Student: The target is the TraK domain-containing protein from Escherichia coli, and the binder is an antibody Fv. It covers a strand-rich face of the target and the loops beside it.
Target: VPVTKETLQAPAGLSSVADAVWTGNHLKMVRFTVENKTLSALNIRESDFWQPGTRAVMFSQPAGQLLAGARMDVYVIRDGLR
Starting binder: VH: EVQLVQSGAEVKKPGASVKVSCKASGYTLFFHFLYWVRQAPGQGLEWIGEIIYLFEITNFNEKFKSRATLTVDTSTSTAYLELSSLRSEDTAVYYCARWNNFYYWGQGTLVTVSS VL: DIQMTQSPSSLSASVGDRVTITCKASQNIQFGLAWFQQKPGKAPKGLIRSASMLESGVPSRFSGSGSGTDFTLTISSLQPEDFATYYCQQRFLYTNTFGQGTKVEIK

In silico complex, binder last:
């Protein structure tokens, strides 16, 4: 199952890449690896990843600072048609 | 603190089914994001499947897809793995685990399949 | 299927040694690699996610590195409580595959 088509609207300074997709009847969940590409800590909140069709956002760590060069997982649950 | 407590050891004959329970304790177990993994004696870990109950998502290792069923009873905060058509190679310790924010594992359930 | 091969299968080491365990994926899994520790008779315990990010409460002597196909778990100064079996797990795509394990024994 190809994952490479999924994208994430994320704050400036973060890179993201989808690395897993779970598909249910009406929903899907996508895991993104997110990395702080800047030289400074960035404050990260679930609302920063919300876009049309988003049903939930979950982090692999508490929301807060993501240090320069650090990575985290962001799980996004979306309307999953077809 | 979230804890996952599994049902006790089972002894089954080939061809039977087993249903292993995994009771979550912890006030915040809202989403039921659970893995099932098994470990045959002296062997490594093998992923069986996962359930994300709130969003109606289940996925299985293809090896188990035809024989495994994952369910959740939200009134008791208990997840279940049912594995049918048991064979001797299904003898293993079966674990449930939570995977989303922190890794929490149940204590394991030994299922022995013998004639 | 994505196959995960760990090396070595076992090793003997002394307290204070630097221990390195490798895991190789049969295809590019990006950073989709986790490490687990398991002691005899116990359930596995998560150590590292996303190749290099330590789980909460894991001592800083544990570190992970790598991306793509080649990954390494390092214990910088082995402690008595670190004698265990270590597993890598790929979590790329919606499938999961574990390596066969590496047993770390006291010399």
């Amino acid at each position: 199952v190809p994952v490479t088509k999924e994208t994430l609207q994320a704050p400036a300074g973060l890179s993201s890449v989808a690395d897993a997709v779970w598909t249910g009847n009406h929903l899907k969940m996508v895991r993104f690896t997110v990395e702080n590409k800047t030289l400074s800590a960035l404050n990260i909140r679930e609302s920063d990843f919300w876009q049309p069709g988003t049903r939930a956002v979950m982090f692999s760590q508490p929301a807060g600072q993501l240090l320069a060069g650090a990575r985290m997982d962001v799980y996004v649950i979306r309307d999953g048609l077809r | 603190e979230v804890q996952l407590v599994q049902s006790g050891a089972e002894v089954k004959k080939p061809g039977a089914s087993v249903k292993v329970s995994c009771k979550a304790s912890g006030y915040t177990l809202f989403f039921h994001f659970l893995y099932w993994v098994r470990q045959a004696p002296g062997q490594g870990l093998e992923w069986i499947g996962e359930i994300i109950y709130l969003f109606e998502i289940t996925n299985f290792n293809e090896k188990f897809k035809s024989r495994a069923t994952l369910t959740v009873d939200t009134s008791t905060s208990t997840a279940y793995l049912e594995l049918s058509s048991l064979r001797s190679e299904d003898t293993a310790v079966y674990y449930c685990a939570r995977w989303n924010n922190f890794y929490y594992w149940g204590q394991g359930t030994l299922v022995t399949v013998s004639s | 299927d994505i196959q995960m091969t760990q090396s070595p299968s076992s090793l003997s080491a002394s307290v204070g040694d630097r221990v390195t365990i490798t895991c190789k994926a049969s295809q590019n899994i990006q950073f989709g690699l986790a490490w687990f520790q398991q002691k005899p008779g116990k359930a596995p315990k998560g150590l590292i996610r996303s190749a290099s990010m330590l789980e909460s409460g894991v001592p800083s002597r544990f570190s992970g590195s790598g991306s793509g196909t080649d990954f390494t778990l390092t214990i910088s100064s082995l402690q008595p409580e670190d004698f265990a079996t270590y597993y890598c797990q790929q979590r790329f795509l919606y499938t999961n595959t574990f390596g066969q394990g590496t047993k770390v024994e006291i010399k």
What does that surface offer?

Tutor: Mostly grease, edged with charge. The heavy chain lies over Trp22, Leu27, Met29, Met58 and Ile77, and the light chain over Val3, Asp19, Ala70 and Arg71. Residues prefixed H: or L: are the binder's, all others are the target's, and numbers run sequentially along each chain. Both the structures and the outcomes here are computed, judged from the modelled interface, and nothing was measured. Each mutant is compared with the parent sequence, meaning the best design so far.

Student: Does H:phenylalanine 33 to asparagine sacrifice binding strength?

Tutor: Yes, predicted strength is sacrificed, so the parent sequence stays. H:Phe33, in CDR-H1, rests on Met29 and Met58. The model cannot place H:Asn33 with confidence. Probably a polar side chain is a poor partner for two methionines.

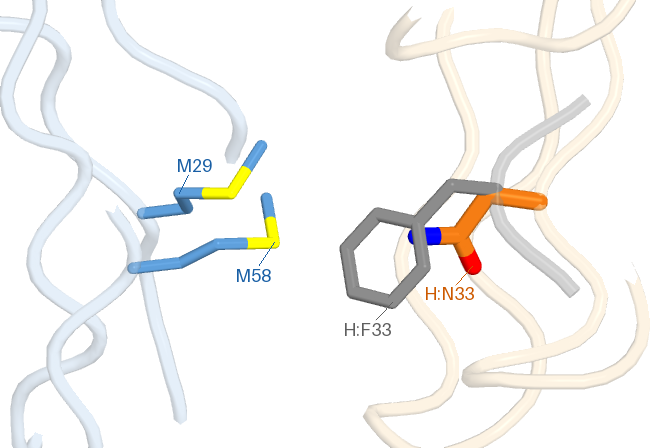
H:phenylalanine 33 (gray) to asparagine (orange), with target residues Met29 and Met58 in blue. Only one of the repeated predictions is pictured each time, with dashes for its possible hydrogen bonds; the text counts only contacts that most of the models share.

Student: Excuse a basic question, but what do H:asparagine 59 to aspartate and L:tyrosine 94 to leucine, made together, do to affinity for the target?

Tutor: They reduce it greatly, by prediction, and the parent sequence stays. H:Asn59, in CDR-H2, only grazes Trp22, while L:Tyr94, in CDR-L3, stacks against it. Neither new side chain is placed reliably. Losing an aromatic partner for tryptophan may matter, but this mutant cannot separate the two replacements.

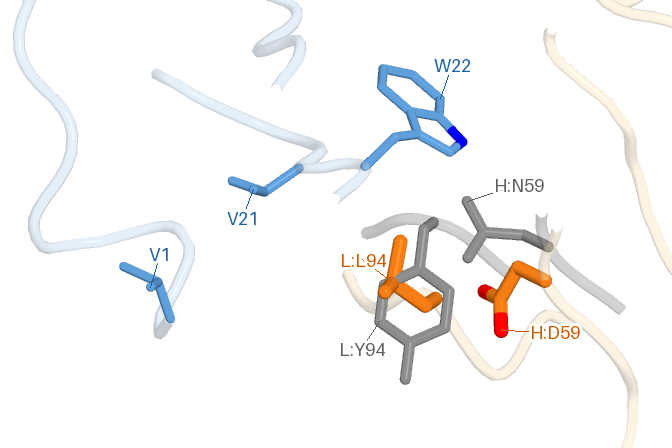
L:tyrosine 94 to leucine and H:asparagine 59 to aspartate, near target residues Val1, Val21 and Trp22.

Student: Do L:phenylalanine 31 to alanine and L:tyrosine 94 to aspartate together strengthen how the binder holds onto the target?

Tutor: No, binding is predicted to get weaker, and the parent sequence stays. L:Phe31, in CDR-L1, covers Thr33 and Arg71, and L:Tyr94 covers Trp22. Both replacements lack a trustworthy position. Two aromatic rings are gone at once, a likely cause, though their shares are unknown.

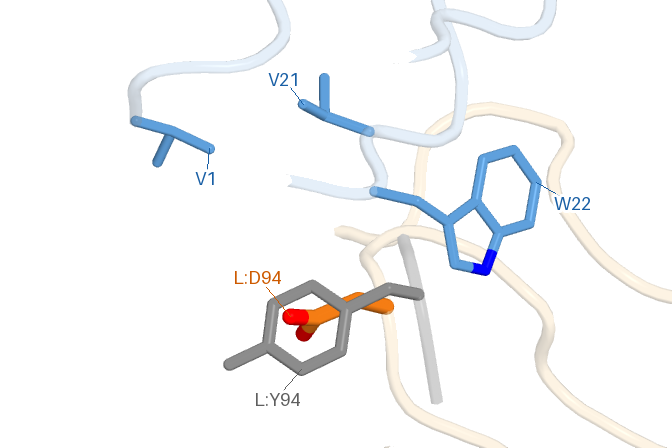
L:tyrosine 94 to aspartate, near target residues Val1, Val21 and Trp22.

Student: Back to CDR-H1. Does H:phenylalanine 33 to isoleucine sacrifice binding strength?

Tutor: No, predicted strength improves, and this mutant becomes the parent sequence. Where H:Phe33 touched Met29 and Met58, H:Ile33 touches Trp22 and Met29. Nearby, H:Asn100 now meets Met58, H:Phe102 meets Pro62, and L:Arg49 forms a salt bridge with Asp73, while H:Trp99 lets go of Tyr75. A smaller side chain that is still greasy seems to suit this spot.

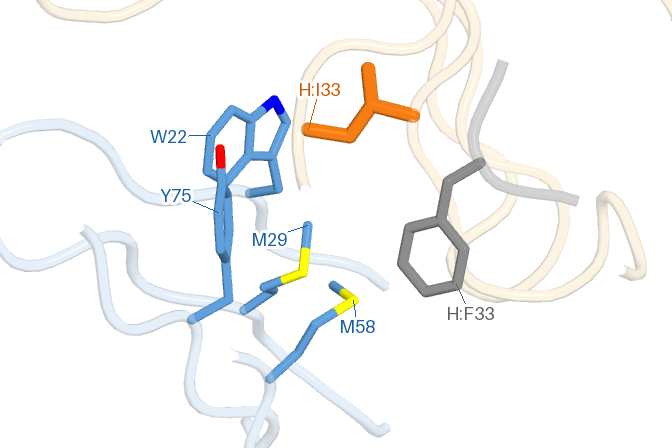
H:phenylalanine 33 to isoleucine, with target residues Trp22, Met29, Met58 and Tyr75.

Student: And what does H:isoleucine 52 to valine do to affinity?

Tutor: It leaves predicted affinity about where it was, so the parent sequence is kept. H:Ile52, in CDR-H2, lies on Trp22; H:Val52 does too, and also reaches Met29. The two side chains are both greasy and differ little in size, which probably explains the tie.

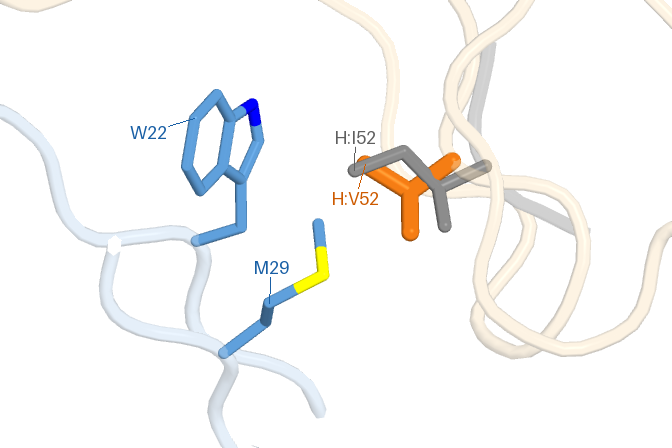
H:isoleucine 52 to valine, with target residues Trp22 and Met29.

Student: Does L:leucine 93 to glycine strengthen the binder's hold?

Tutor: No, binding stays roughly level in the prediction, and the parent sequence remains. L:Leu93, in CDR-L3, covers Val3 and pairs backbone to backbone with Asp19. Glycine gives up the Val3 contact but keeps the backbone pairing and extends it to Val21. That pairing needs no side chain, which may be why so little changes.

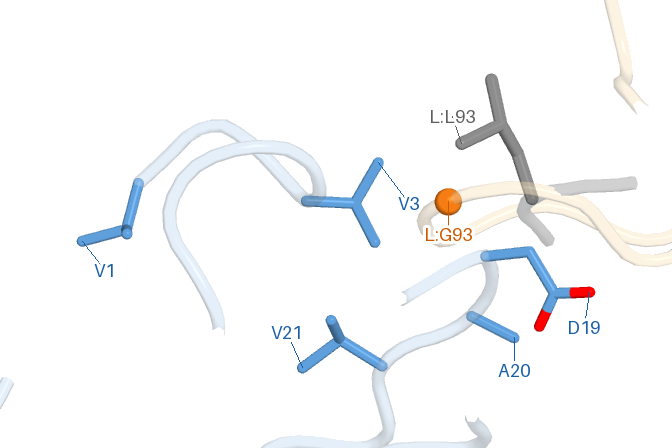
L:leucine 93 to glycine, with target residues Val1, Val3, Asp19, Ala20 and Val21.

Student: Do H:asparagine 59 to glycine and L:tyrosine 94 to proline together sacrifice binding strength?

Tutor: Yes, some strength is lost in the prediction, and the parent sequence stays. In this parent, the L:Tyr94 side chain hydrogen-bonds to the backbone of Val21 and lies against that residue. L:Pro94 merely grazes it, having no hydroxyl to offer. H:Gly59 gives up the slight touch on Trp22. The pair was tested as one, so the blame stays shared.

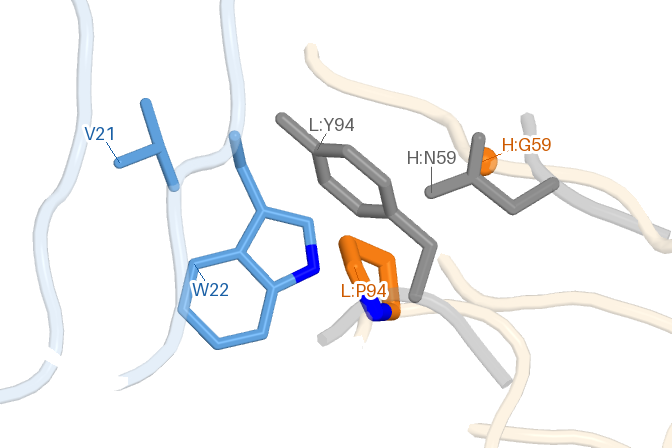
L:tyrosine 94 to proline and H:asparagine 59 to glycine, with target residues Val21 and Trp22.

Student: This may be elementary, but what does H:isoleucine 57 to leucine do to affinity?

Tutor: Next to nothing, by prediction; the parent sequence is unchanged. H:Ile57, in CDR-H2, touches Trp22 and Thr23, and H:Leu57 keeps only Trp22. Leucine and isoleucine are equal in size and both greasy, so a near tie is unsurprising.

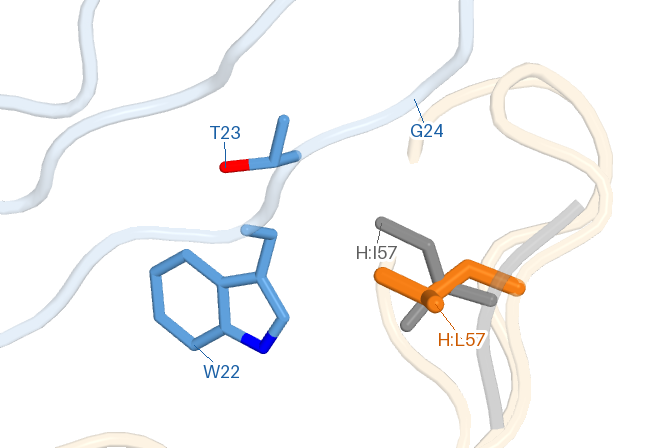
H:isoleucine 57 to leucine, with target residues Trp22, Thr23 and Gly24.

Student: Do L:methionine 53 to proline and L:leucine 93 to phenylalanine together strengthen binding?

Tutor: No, the predicted hold gets weaker, and the parent sequence stays. L:Met53, in CDR-L2, covers Ala70 and Arg71; proline keeps only Arg71. L:Phe93 loses both Val3 and the backbone pairing, barely brushing Asp19. The larger ring may disturb that pairing, but the proline could share the fault.

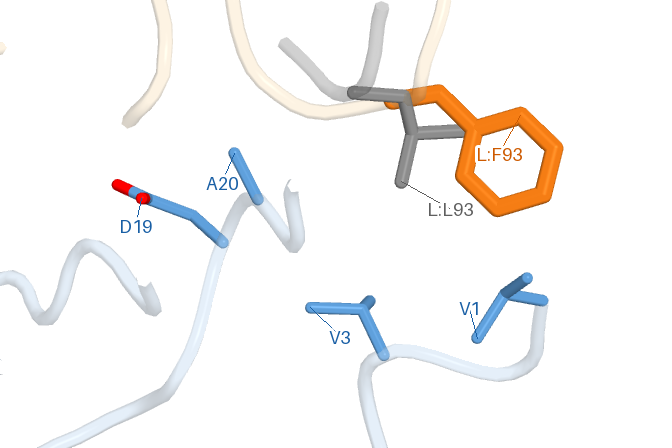
L:leucine 93 to phenylalanine, with target residues Val1, Val3, Asp19 and Ala20.

Student: Do H:asparagine 100 to threonine and L:tyrosine 94 to phenylalanine sacrifice strength?

Tutor: No, predicted strength is preserved, without a gain, so the parent sequence stays. H:Thr100, in CDR-H3, touches Met58 and Tyr75 just as asparagine did. L:Phe94 gives up the hydrogen bond to Val21's backbone and lies on Trp22 instead. Keeping an aromatic ring may make up for the lost hydroxyl.

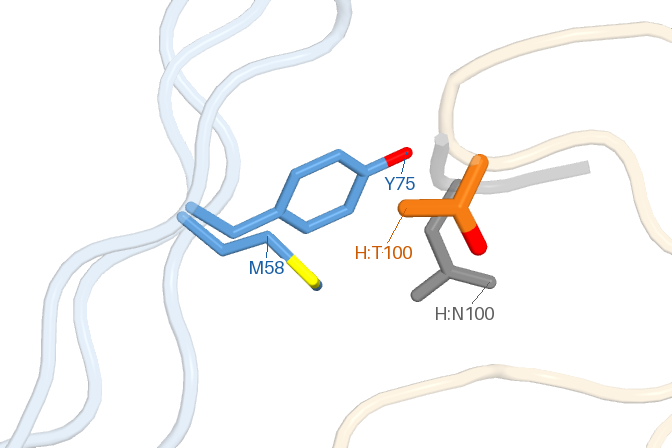
H:asparagine 100 to threonine, with target residues Met58 and Tyr75.

Student: What happens to affinity when H:isoleucine 57 to leucine is combined with L:glycine 32 to serine?

Tutor: The pair raises it, by prediction, and both replacements are carried into a new parent sequence. H:Leu57 again keeps Trp22 and drops Thr23. L:Gly32, in CDR-L1, had no steady contact, whereas L:Ser32 hydrogen-bonds to Asp19. Since the leucine alone made no difference in this same parent, the gain probably depends on the serine, a small polar group beside an acid.

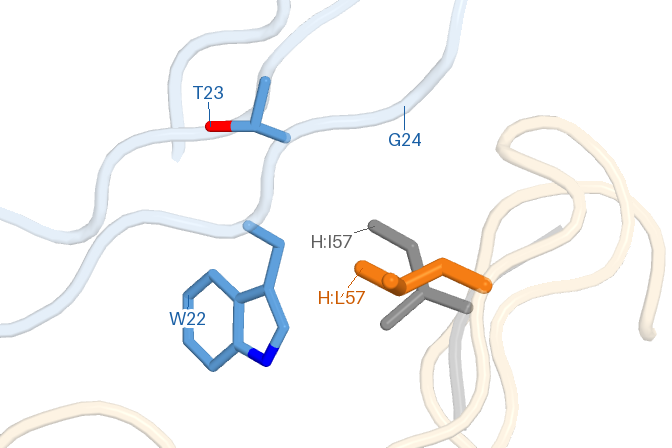
H:isoleucine 57 to leucine, with target residues Trp22, Thr23 and Gly24.

Student: Does H:leucine 54 to tyrosine strengthen how the binder holds on?

Tutor: No, binding is predicted to weaken, and the parent sequence stays. H:Leu54, in CDR-H2, covers Leu27; H:Tyr54 finds no lasting contact. Its neighbor H:Phe55 also loses Trp22, Gly24 and Lys28, and new contacts from H:Ile33, H:Glu50 and H:Ile52 don't compensate. The bulkier, more polar tyrosine probably fits poorly here.

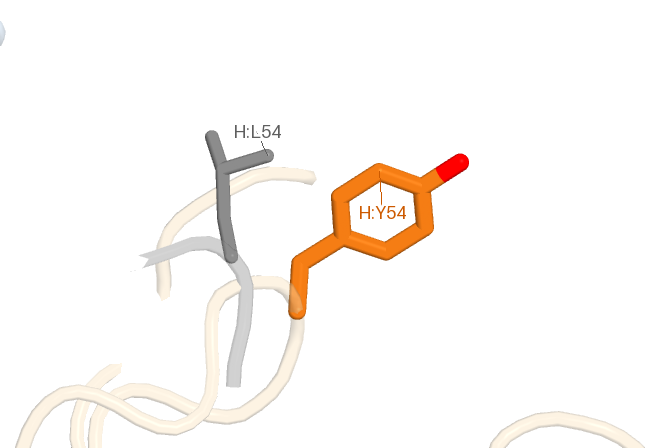
H:leucine 54 to tyrosine, the old binder laid onto the new pose, with no target residue close enough to be drawn.

Student: H:Phe30 in CDR-H1 has no steady contact with the target. Does H:phenylalanine 30 to leucine sacrifice strength?

Tutor: Yes, the model predicts a loss, so the parent sequence stays. Leucine makes no steady contact either. The changes are elsewhere: H:Leu54 leaves Leu27, and H:Phe55 leaves Trp22 and Gly24. Perhaps the larger aromatic ring helps support the loops, but the contacts don't show how.

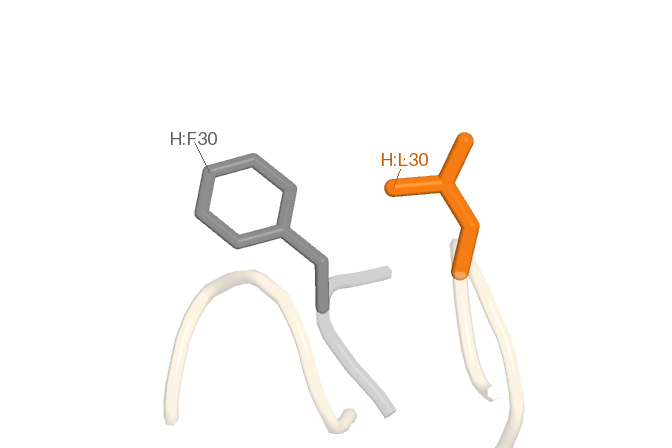
H:phenylalanine 30 to leucine, the old binder laid onto the new pose, with no target residue close enough to be drawn.

Student: What does L:serine 50 to glutamate do to affinity?

Tutor: It reduces it greatly in the prediction, and the parent sequence stays. L:Ser50, in CDR-L2, uses its backbone to hydrogen-bond to Arg71. Glutamate keeps that bond and adds one to Thr33, yet it brings a negative charge close to Asp19 and Asp73. Repulsion between like charges is the likely cost.

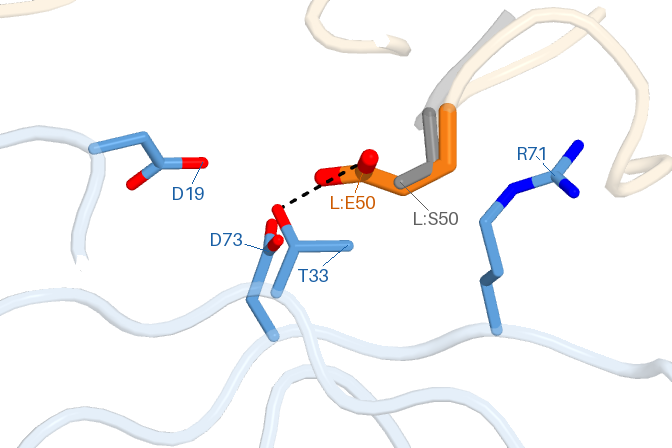
L:serine 50 to glutamate, with target residues Asp19, Thr33, Arg71 and Asp73.

Student: Then a positive charge near those acids sounds attractive. Does L:serine 32 to arginine strengthen binding?

Tutor: No, binding is predicted to get weaker, and the parent sequence stays. L:Arg32 does form salt bridges with Asp19 and Asp73, and hydrogen-bonds to Thr33, in place of serine's single bond to Asp19. But it also sits close to the like charge of Arg31. Meanwhile H:Leu54 loses Leu27, H:Phe55 loses Ile77 and L:Phe92 loses Asp19. The long, charged side chain may cost more than its new bonds return.

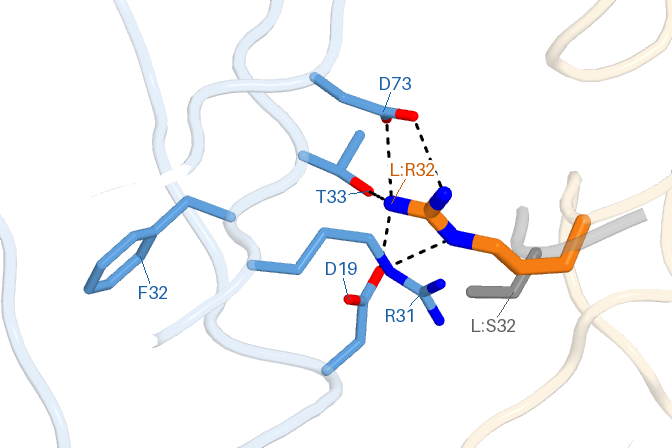
L:serine 32 to arginine, with target residues Asp19, Arg31, Phe32, Thr33 and Asp73.

Student: Do H:isoleucine 52 to valine and L:phenylalanine 92 to serine together sacrifice strength?

Tutor: Yes, a great deal of it, by prediction, and the parent sequence stays. H:Val52 keeps Trp22 and adds Met29. L:Phe92, in CDR-L3, covers Asp19, which L:Ser92 hardly reaches. The whole pose shifts, and H:Leu54 and H:Phe55 lose contacts. The valine was neutral alone in an earlier parent, so suspicion falls on losing the large aromatic ring, though that isn't proof.

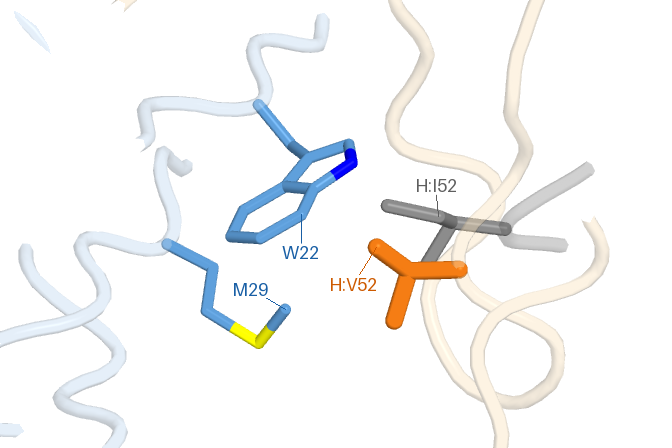
H:isoleucine 52 to valine, with target residues Trp22 and Met29.

Student: What does H:asparagine 59 to aspartate do by itself?

Tutor: It lowers predicted affinity severely, and the parent sequence stays. Asparagine only skims Trp22, and aspartate has no dependable position. So this replacement is harmful without any change at L:Tyr94. A negative charge beside a greasy ring may be unwelcome, but such a slight contact doesn't explain so large a loss.

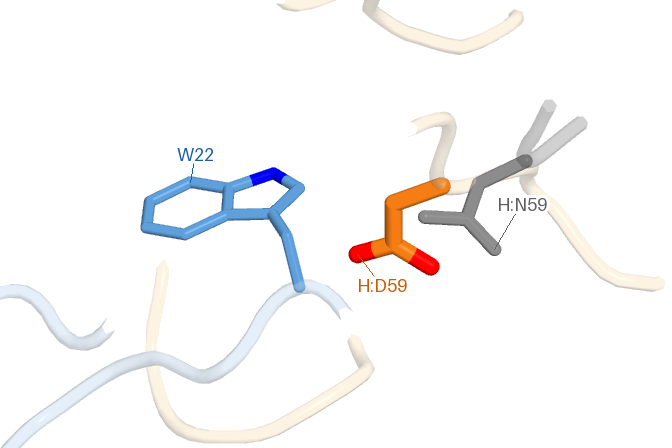
H:asparagine 59 to aspartate, with target residue Trp22.

Student: Does H:phenylalanine 102 to methionine strengthen the hold?

Tutor: No, binding is predicted to become far weaker, and the parent sequence stays. H:Phe102, in CDR-H3, lies on Pro62, while H:Met102 has no steady contact. H:Leu54 and H:Phe55 again lose their places on Leu27, Trp22 and Gly24. Methionine is greasy too, so the flat aromatic ring itself may be what matters.

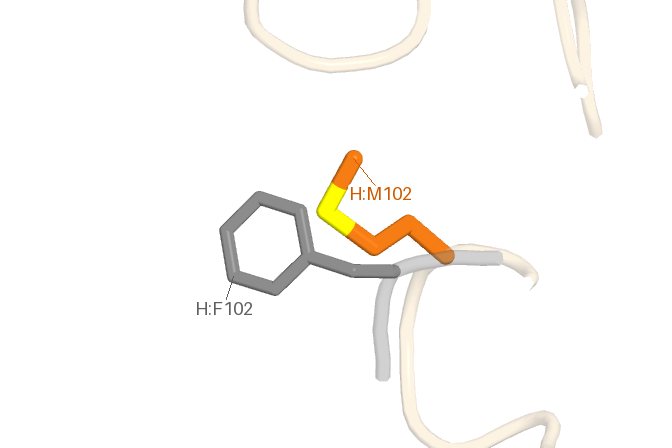
H:phenylalanine 102 to methionine, the old binder laid onto the new pose, with no target residue close enough to be drawn.

Student: Which design is best overall, then?

Tutor: The one carrying H:Ile33, H:Leu57 and L:Ser32. It is predicted to be far better than the start, though its modelled interface earns only moderate confidence.
Final binder: VH: EVQLVQSGAEVKKPGASVKVSCKASGYTLFFHILYWVRQAPGQGLEWIGEIIYLFELTNFNEKFKSRATLTVDTSTSTAYLELSSLRSEDTAVYYCARWNNFYYWGQGTLVTVSS VL: DIQMTQSPSSLSASVGDRVTITCKASQNIQFSLAWFQQKPGKAPKGLIRSASMLESGVPSRFSGSGSGTDFTLTISSLQPEDFATYYCQQRFLYTNTFGQGTKVEIK

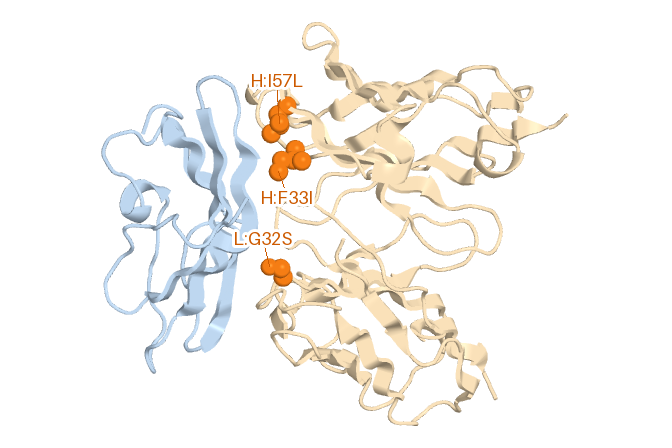
The whole final complex, with the target in pale blue, the binder in pale orange and the side chains that differ from the start as orange spheres.

Student: What does this target want from a binder?

Tutor: On the heavy chain, the predictions favor greasy side chains over Trp22, Leu27 and Met29: isoleucine at H:33, leucine at H:54, and isoleucine or valine at H:52. H:57 accepts isoleucine or leucine. They also favor keeping phenylalanine at H:102 against Pro62, and at H:30 despite its lack of contact. H:59 should not become aspartate.

On the light chain, they favor a small, uncharged side chain at L:50 and serine at L:32, near Asp19. An acid at L:50 meets the target's own acids, and arginine at L:32 disappoints despite its salt bridges. An aromatic residue looks preferable at L:94, and probably at L:31 and L:92, but every test at those three came with a second replacement. L:93 tolerates glycine; phenylalanine there is doubtful, having been tried only alongside a change at L:53.

Overall, the predictions favor matching grease with grease, reaching Asp19 with something small and polar, and avoiding misplaced charge.